Scientist: The site centers on a loop cysteine, with a second one close by. The target is the copper resistance protein NlpE from Sphingomonadales, possibly just one domain of it.

Target: MRLPATVSLITLAALAACQQAPTEPTAPVEPAATTAATAATPAPDGAHNSRNSVDWAGRYIGTLPCASCPGIDTVLTLADNGTYTLEETYREQAEGTMAPVTGKFTWSADGSIITLDDAADGAAYKVGEGQLSRLGEGGAEVTGAMARDYVLTKQG

Starting binder: QFEQIFHRVADRIAFRFPGVPISLLRAFMRKNKERFRRFFRRFWEREERRGRLSEREIDRRAEKLLEARFREAFKREIRRVLRQAQ

Colleague: Every structure and effect on binding here is a model's prediction, plausible but unmeasured.

Scientist: The binder's Arg26, in helix 2, hydrogen-bonds to the backbone of the target's Cys66, Ala67 and Cys69. Does Arg26→Gln weaken or strengthen predicted binding?

Colleague: It strengthens it, so this variant becomes the parent sequence. Gln26 keeps the Cys66 bond and rests on Ala67. The binder shifts, and early helix 1 gains contacts: Gln4 with the target's Glu95 backbone, Phe6 and His7 with its Ser68. The shorter side chain may permit that seating.

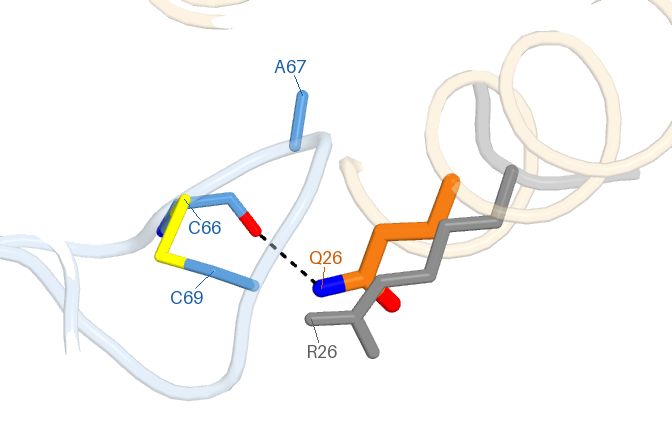
Arg26→Gln beside Cys66, Ala67 and Cys69, with the old side chain gray, the new one orange and target residues blue. These views use one predicted model apiece and draw its polar contacts as dashes; a bond that most other predictions lack is treated as absent in the text.

Scientist: Arg8, in helix 1, only grazes the target's Tyr90 and Met98. Would Arg8→Glu improve on the parent sequence?

Colleague: No, it's a large predicted setback. Glu8 finds no steady partner, and the pose shifts, undoing those early helix 1 contacts. Added negative charge may suit this acidic surface poorly.

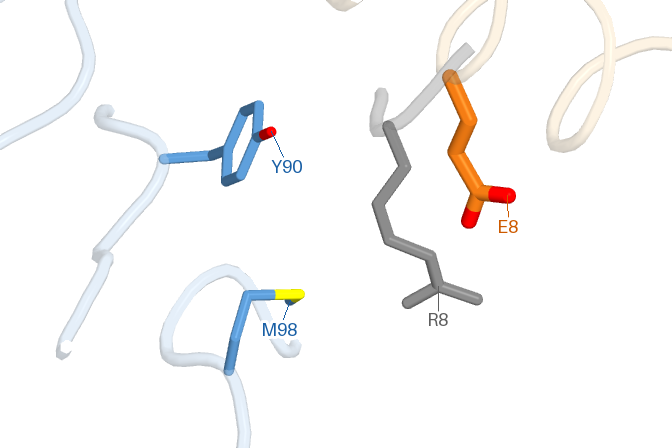
Arg8→Glu near the target's Tyr90 and Met98.

Scientist: Asp11, also in helix 1, sits near the like charge of the target's Glu88. Weaker or stronger with Asp11→Glu?

Colleague: Much weaker, by prediction. Glu11 hydrogen-bonds to the target's Ala67 and Ser68, but the binder moves, and Gln4, Phe6 and His7 lose contacts that may be worth more.

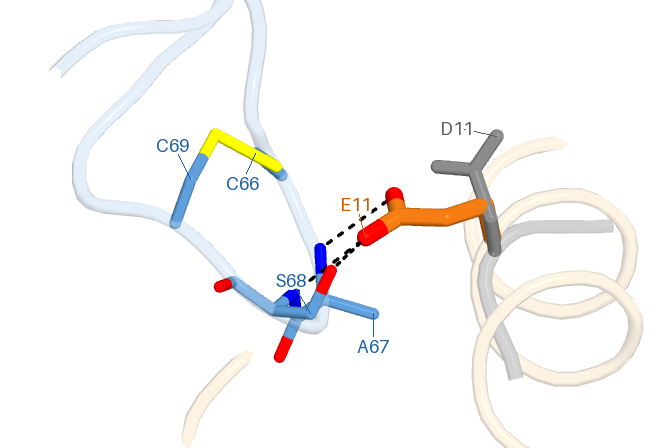
Asp11→Glu beside the target's Cys66, Ala67, Ser68 and Cys69.

Scientist: In the same helix, Ala10 brushes the target's Ala67 and Ser68, while Phe15 lies against its Arg134, Gly136 and Tyr150 and shares a backbone bond with Glu137. If built, would Ala10→Ile/Phe15→Leu beat the parent sequence?

Colleague: Probably not; it's expected to fall short. Ile10 adds little, and Leu15 meets the target's Leu64 and Arg134 but misses Tyr150 as the pose shifts. Losing the aromatic ring may matter, though either mutation could be responsible.

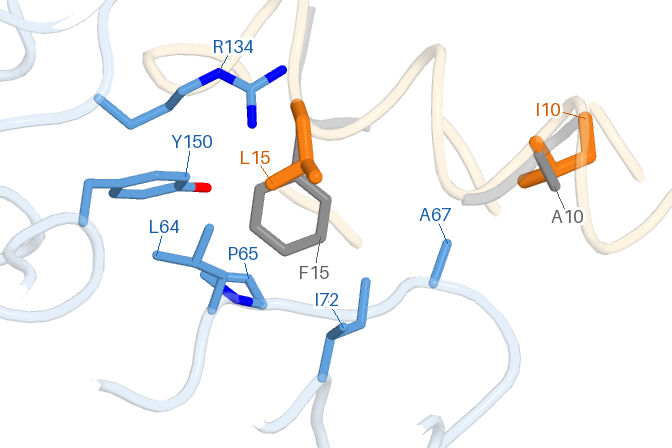
Ala10→Ile/Phe15→Leu with the target's Leu64, Ala67, Arg134 and Tyr150.

Scientist: The binder's Arg12 forms a salt bridge with the target's Asp121, and Ala14 skims its Ala67. What does Arg12→Ile/Ala14→Leu do to binding?

Colleague: It's predicted to weaken it sharply. Leu14 nestles against the target's Pro65, Cys66 and Ala67, but Ile12 has no lasting contact and the binder shifts. The new hydrophobic contact may not repay the lost charge pair.

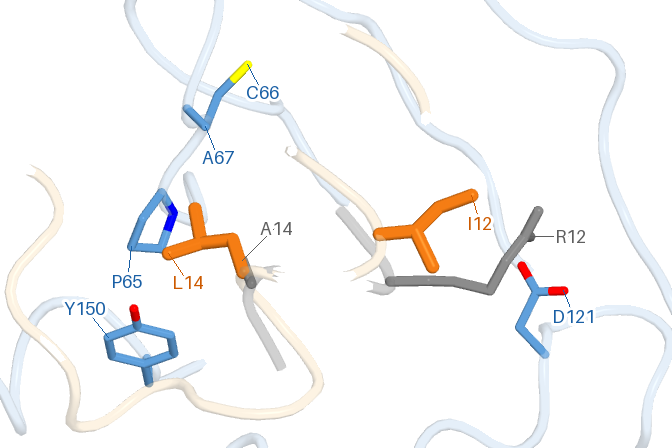
Arg12→Ile/Ala14→Leu with the target's Pro65, Cys66, Ala67 and Asp121.

Scientist: Pro18, in the loop after helix 1, touches the target's Gly136, and Asp11 is still near its Glu88. Would switching to Asp11→Glu/Pro18→Ile be an improvement?

Colleague: Yes, a predicted improvement, and both mutations carry forward. Ile18 reaches the target's Val142 and Tyr150 as well as Gly136. Glu11 now leans on its Ile72 and hydrogen-bonds to Tyr90, though it remains near Glu88. Since Glu11 alone fares badly, Ile18 seems to make the difference, perhaps by filling a hydrophobic patch and steadying the pose.

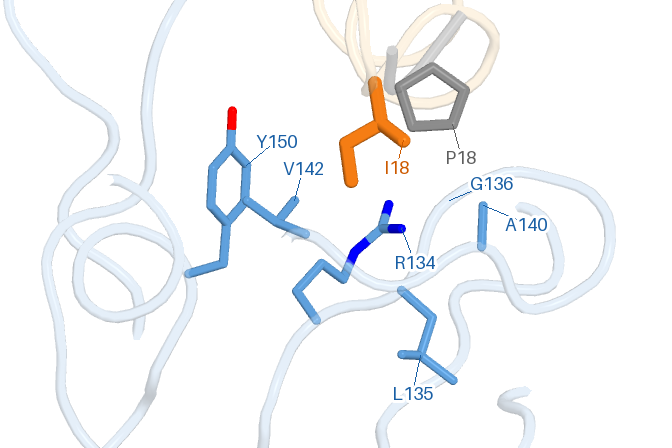
Pro18→Ile among the target's Gly136, Val142 and Tyr150.

Scientist: The binder's Gln4 bonds to the backbone of the target's Glu95 and Thr97 and touches Met98. Phe15 still covers the target's Arg134 and Tyr150. Is Gln4→Ser/Phe15→Asp weaker or stronger?

Colleague: Far weaker in the model. Ser4 loses touch, and the pose shifts. Asp15 forms a salt bridge with Arg134, which apparently can't make up for losing both the ring and the glutamine's reach.

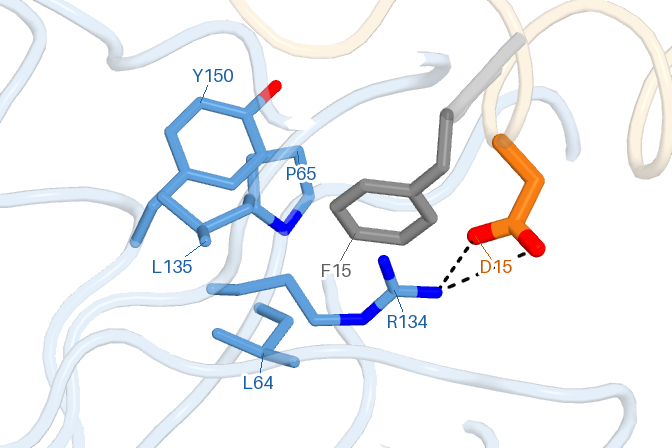
Phe15→Asp near the target's Leu64, Arg134 and Tyr150.

Scientist: Back to the binder's Arg8, with its glancing contact with the target's Tyr90 and Met98. Would an Arg8→Tyr variant outdo the parent sequence?

Colleague: Probably not; its predicted binding is weaker. Tyr8 hydrogen-bonds to the target's Asp121, but Gln4 loses its hold. Both replacements remove a positive charge, so arginine may help through electrostatics despite touching so little.

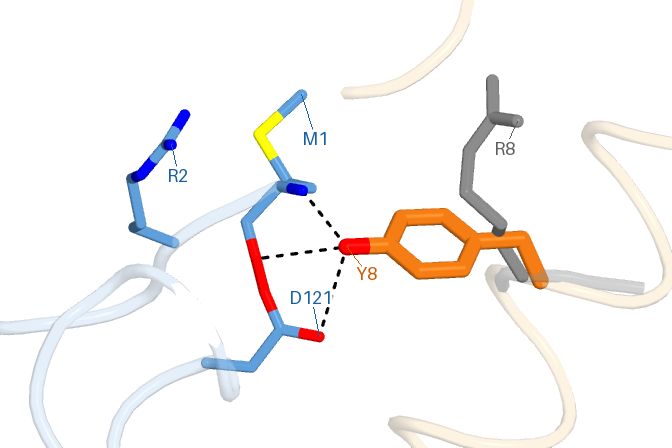
Arg8→Tyr with the target's Met1, Arg2 and Asp121.

Scientist: The binder's His7 hydrogen-bonds to the target's Ser68 and sits against Tyr90 and Gln93, while Ala14 skims the target's Ala67. Does His7→Thr/Ala14→Ile help or hurt?

Colleague: It's expected to hurt. Ile14 lies along the target's Pro65, Cys66 and Ala67, but Thr7 hardly reaches Ser68, and Gln4 lets go. Threonine may be too short, or bulk at position 14 may be unwelcome.

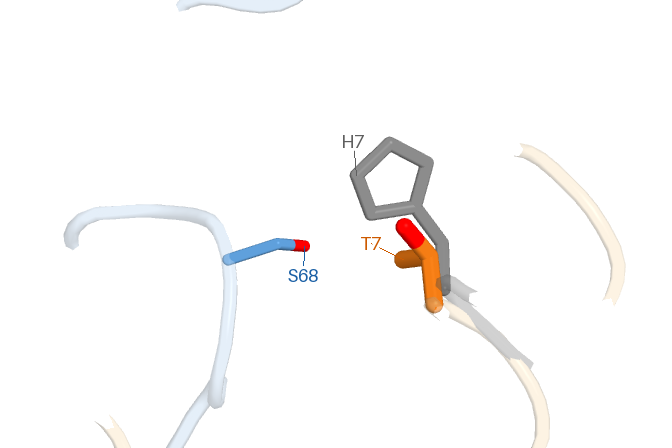
His7→Thr beside the target's Ser68.

Scientist: The binder's Glu11 contacts the target's Ile72 and Tyr90, and Phe15 its Arg134 and Tyr150. Would Glu11→Asn/Phe15→Leu be a step forward?

Colleague: No, a predicted step back. Asn11 removes the like charge near the target's Glu88 and bonds to its Ala67 and Ser68, but the pose shifts and Gln4 loses contacts. Leu15 again misses Tyr150, a possible cause shared with the earlier Leu15 variant.

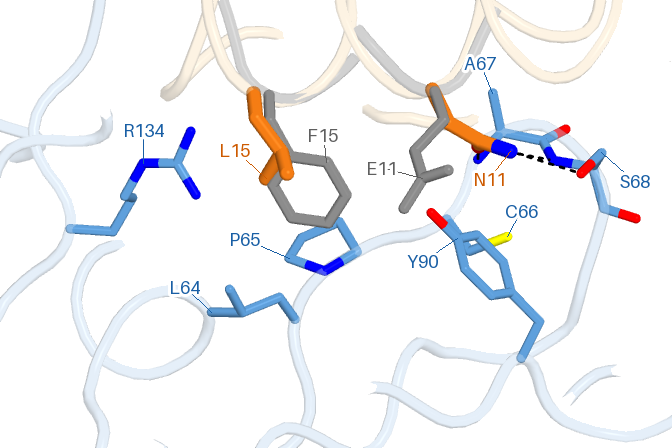
Glu11→Asn/Phe15→Leu with the target's Leu64, Ala67, Ser68, Tyr90 and Arg134.

Scientist: The binder's Glu3 lightly touches the target's Ala94 and Glu95, as Ala10 does its Ala67 and Ser68. Weaker or stronger with Glu3→His/Ala10→Lys?

Colleague: Predicted to be much weaker. The model can't place the binder with confidence, so no contacts explain it. Lysine might crowd the cysteine loop, but that's a guess.

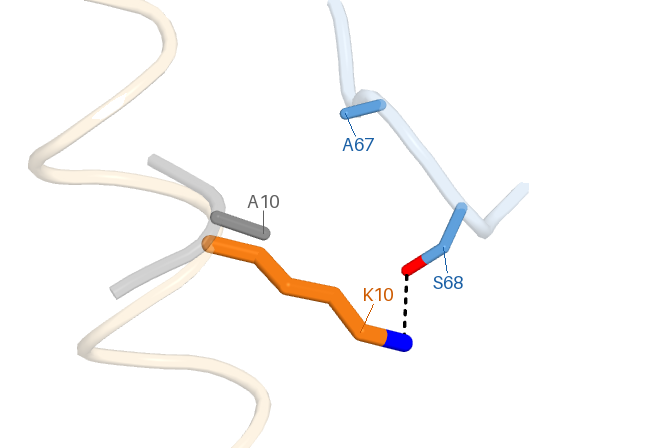
Ala10→Lys near the target's Ala67 and Ser68.

Scientist: The binder's Ile18 sits on the target's Gly136, Val142 and Tyr150, and Gln26 bonds to its Cys66 backbone. Would Ile18→Leu/Gln26→Leu come out ahead?

Colleague: Probably not; it's expected to fall far behind, with no reliable pose. Leucine's side chain can't make the glutamine's hydrogen bond, and it branches differently from isoleucine. Either change could matter.

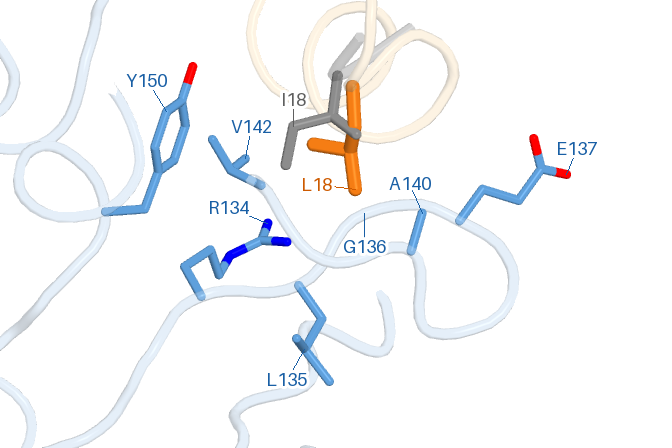
Ile18→Leu, overlaid on the parent sequence's pose, near the target's Gly136, Val142 and Tyr150.

Scientist: Gly19, in the binder's loop, has no steady contact, and Leu25, in helix 2, rests on the target's Ala67. Does Gly19→Asp/Leu25→His weaken or strengthen binding?

Colleague: The prediction is that it strengthens it, making this the parent sequence. Asp19 stays off the target and His25 still touches Ala67. His7 gains a hydrogen bond involving backbone with the target's Tyr90, while Phe15 loses its bond with Glu137. That trade doesn't clearly explain the gain.

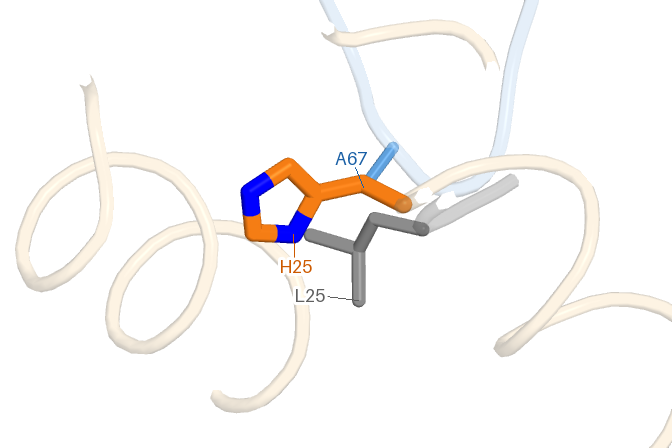
Leu25→His beside the target's Ala67.

Scientist: The binder's His7 now engages the target's Ser68, Tyr90 and Gln93, and Phe15 its Leu64, Arg134 and Tyr150. Would His7→Asp/Phe15→Lys improve matters?

Colleague: No, the model sees a setback. Asp7 only touches Ser68. Lys15 forms a salt bridge with the target's Glu88 and bonds to Tyr90 and Arg134, but the pose shifts and Gln4 loses contacts. The new polar bonds seem not to replace what the two rings provide.

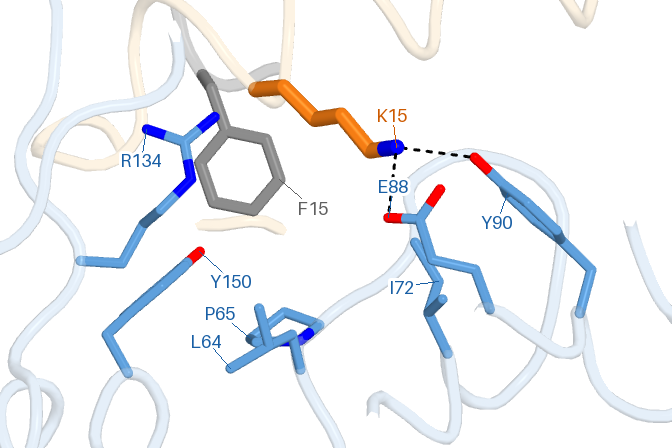
Phe15→Lys among the target's Leu64, Glu88, Tyr90, Arg134 and Tyr150.

Scientist: Phe39, in helix 2, and Arg56 and Ala85, in helix 3, make no steady contact with the target. Is Phe39→Glu/Arg56→Lys/Ala85→Gln weaker or stronger?

Colleague: Stronger, as computed, and all three are kept. None gains a steady contact, although Ile18 now also touches the target's Ala140. Any effect is presumably indirect, and no single mutation can take the credit.

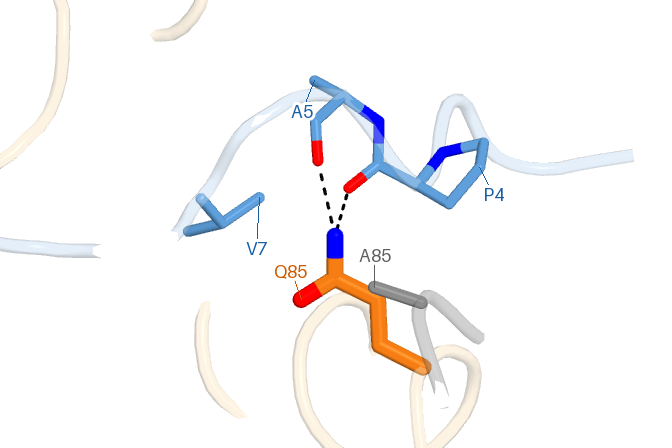
Ala85→Gln with the target's Pro4, Ala5 and Val7.

Scientist: Which design is best overall?

Colleague: That last variant, which is predicted to bind far better than the start and has a confidently modelled interface.

Final binder: QFEQIFHRVAERIAFRFIDVPISLHQAFMRKNKERFRREFRRFWEREERRGRLSEKEIDRRAEKLLEARFREAFKREIRRVLRQQQ

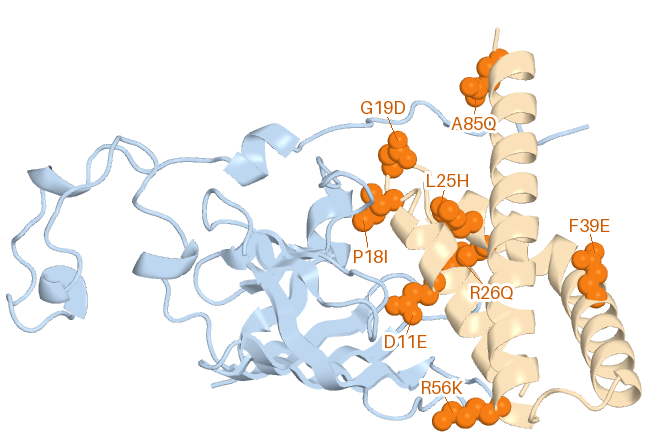
The final complex, with the target pale blue, the binder pale orange and side chains that differ from the start as orange spheres.

Scientist: So what does this target want from a binder?

Colleague: The predictions favor hydrophobic side chains on one side of the site: aromatic Phe15 on the target's Leu64, Arg134 and Tyr150, and branched Ile18 on its Val142 and Tyr150. On the other side they favor polar groups with reach, with Gln4 bonding to the target's Glu95 and Thr97 backbone and His7 to its Ser68 and Gln93. In helix 2, Gln26 bonds to the target's Cys66 backbone, while Ile22, His25 and Met29 cover its Ala67.

Positive charge seems worth keeping at binder positions 8, 12 and 16, the last two pairing with the target's Asp121 and Glu137. Glu11 is favored only alongside Ile18. Variants that enlarge Ala10 or Ala14, or replace Phe15, all do worse in the model, though always with a second mutation. Above all, the predictions disfavor new contacts that come at the cost of the hold in early helix 1.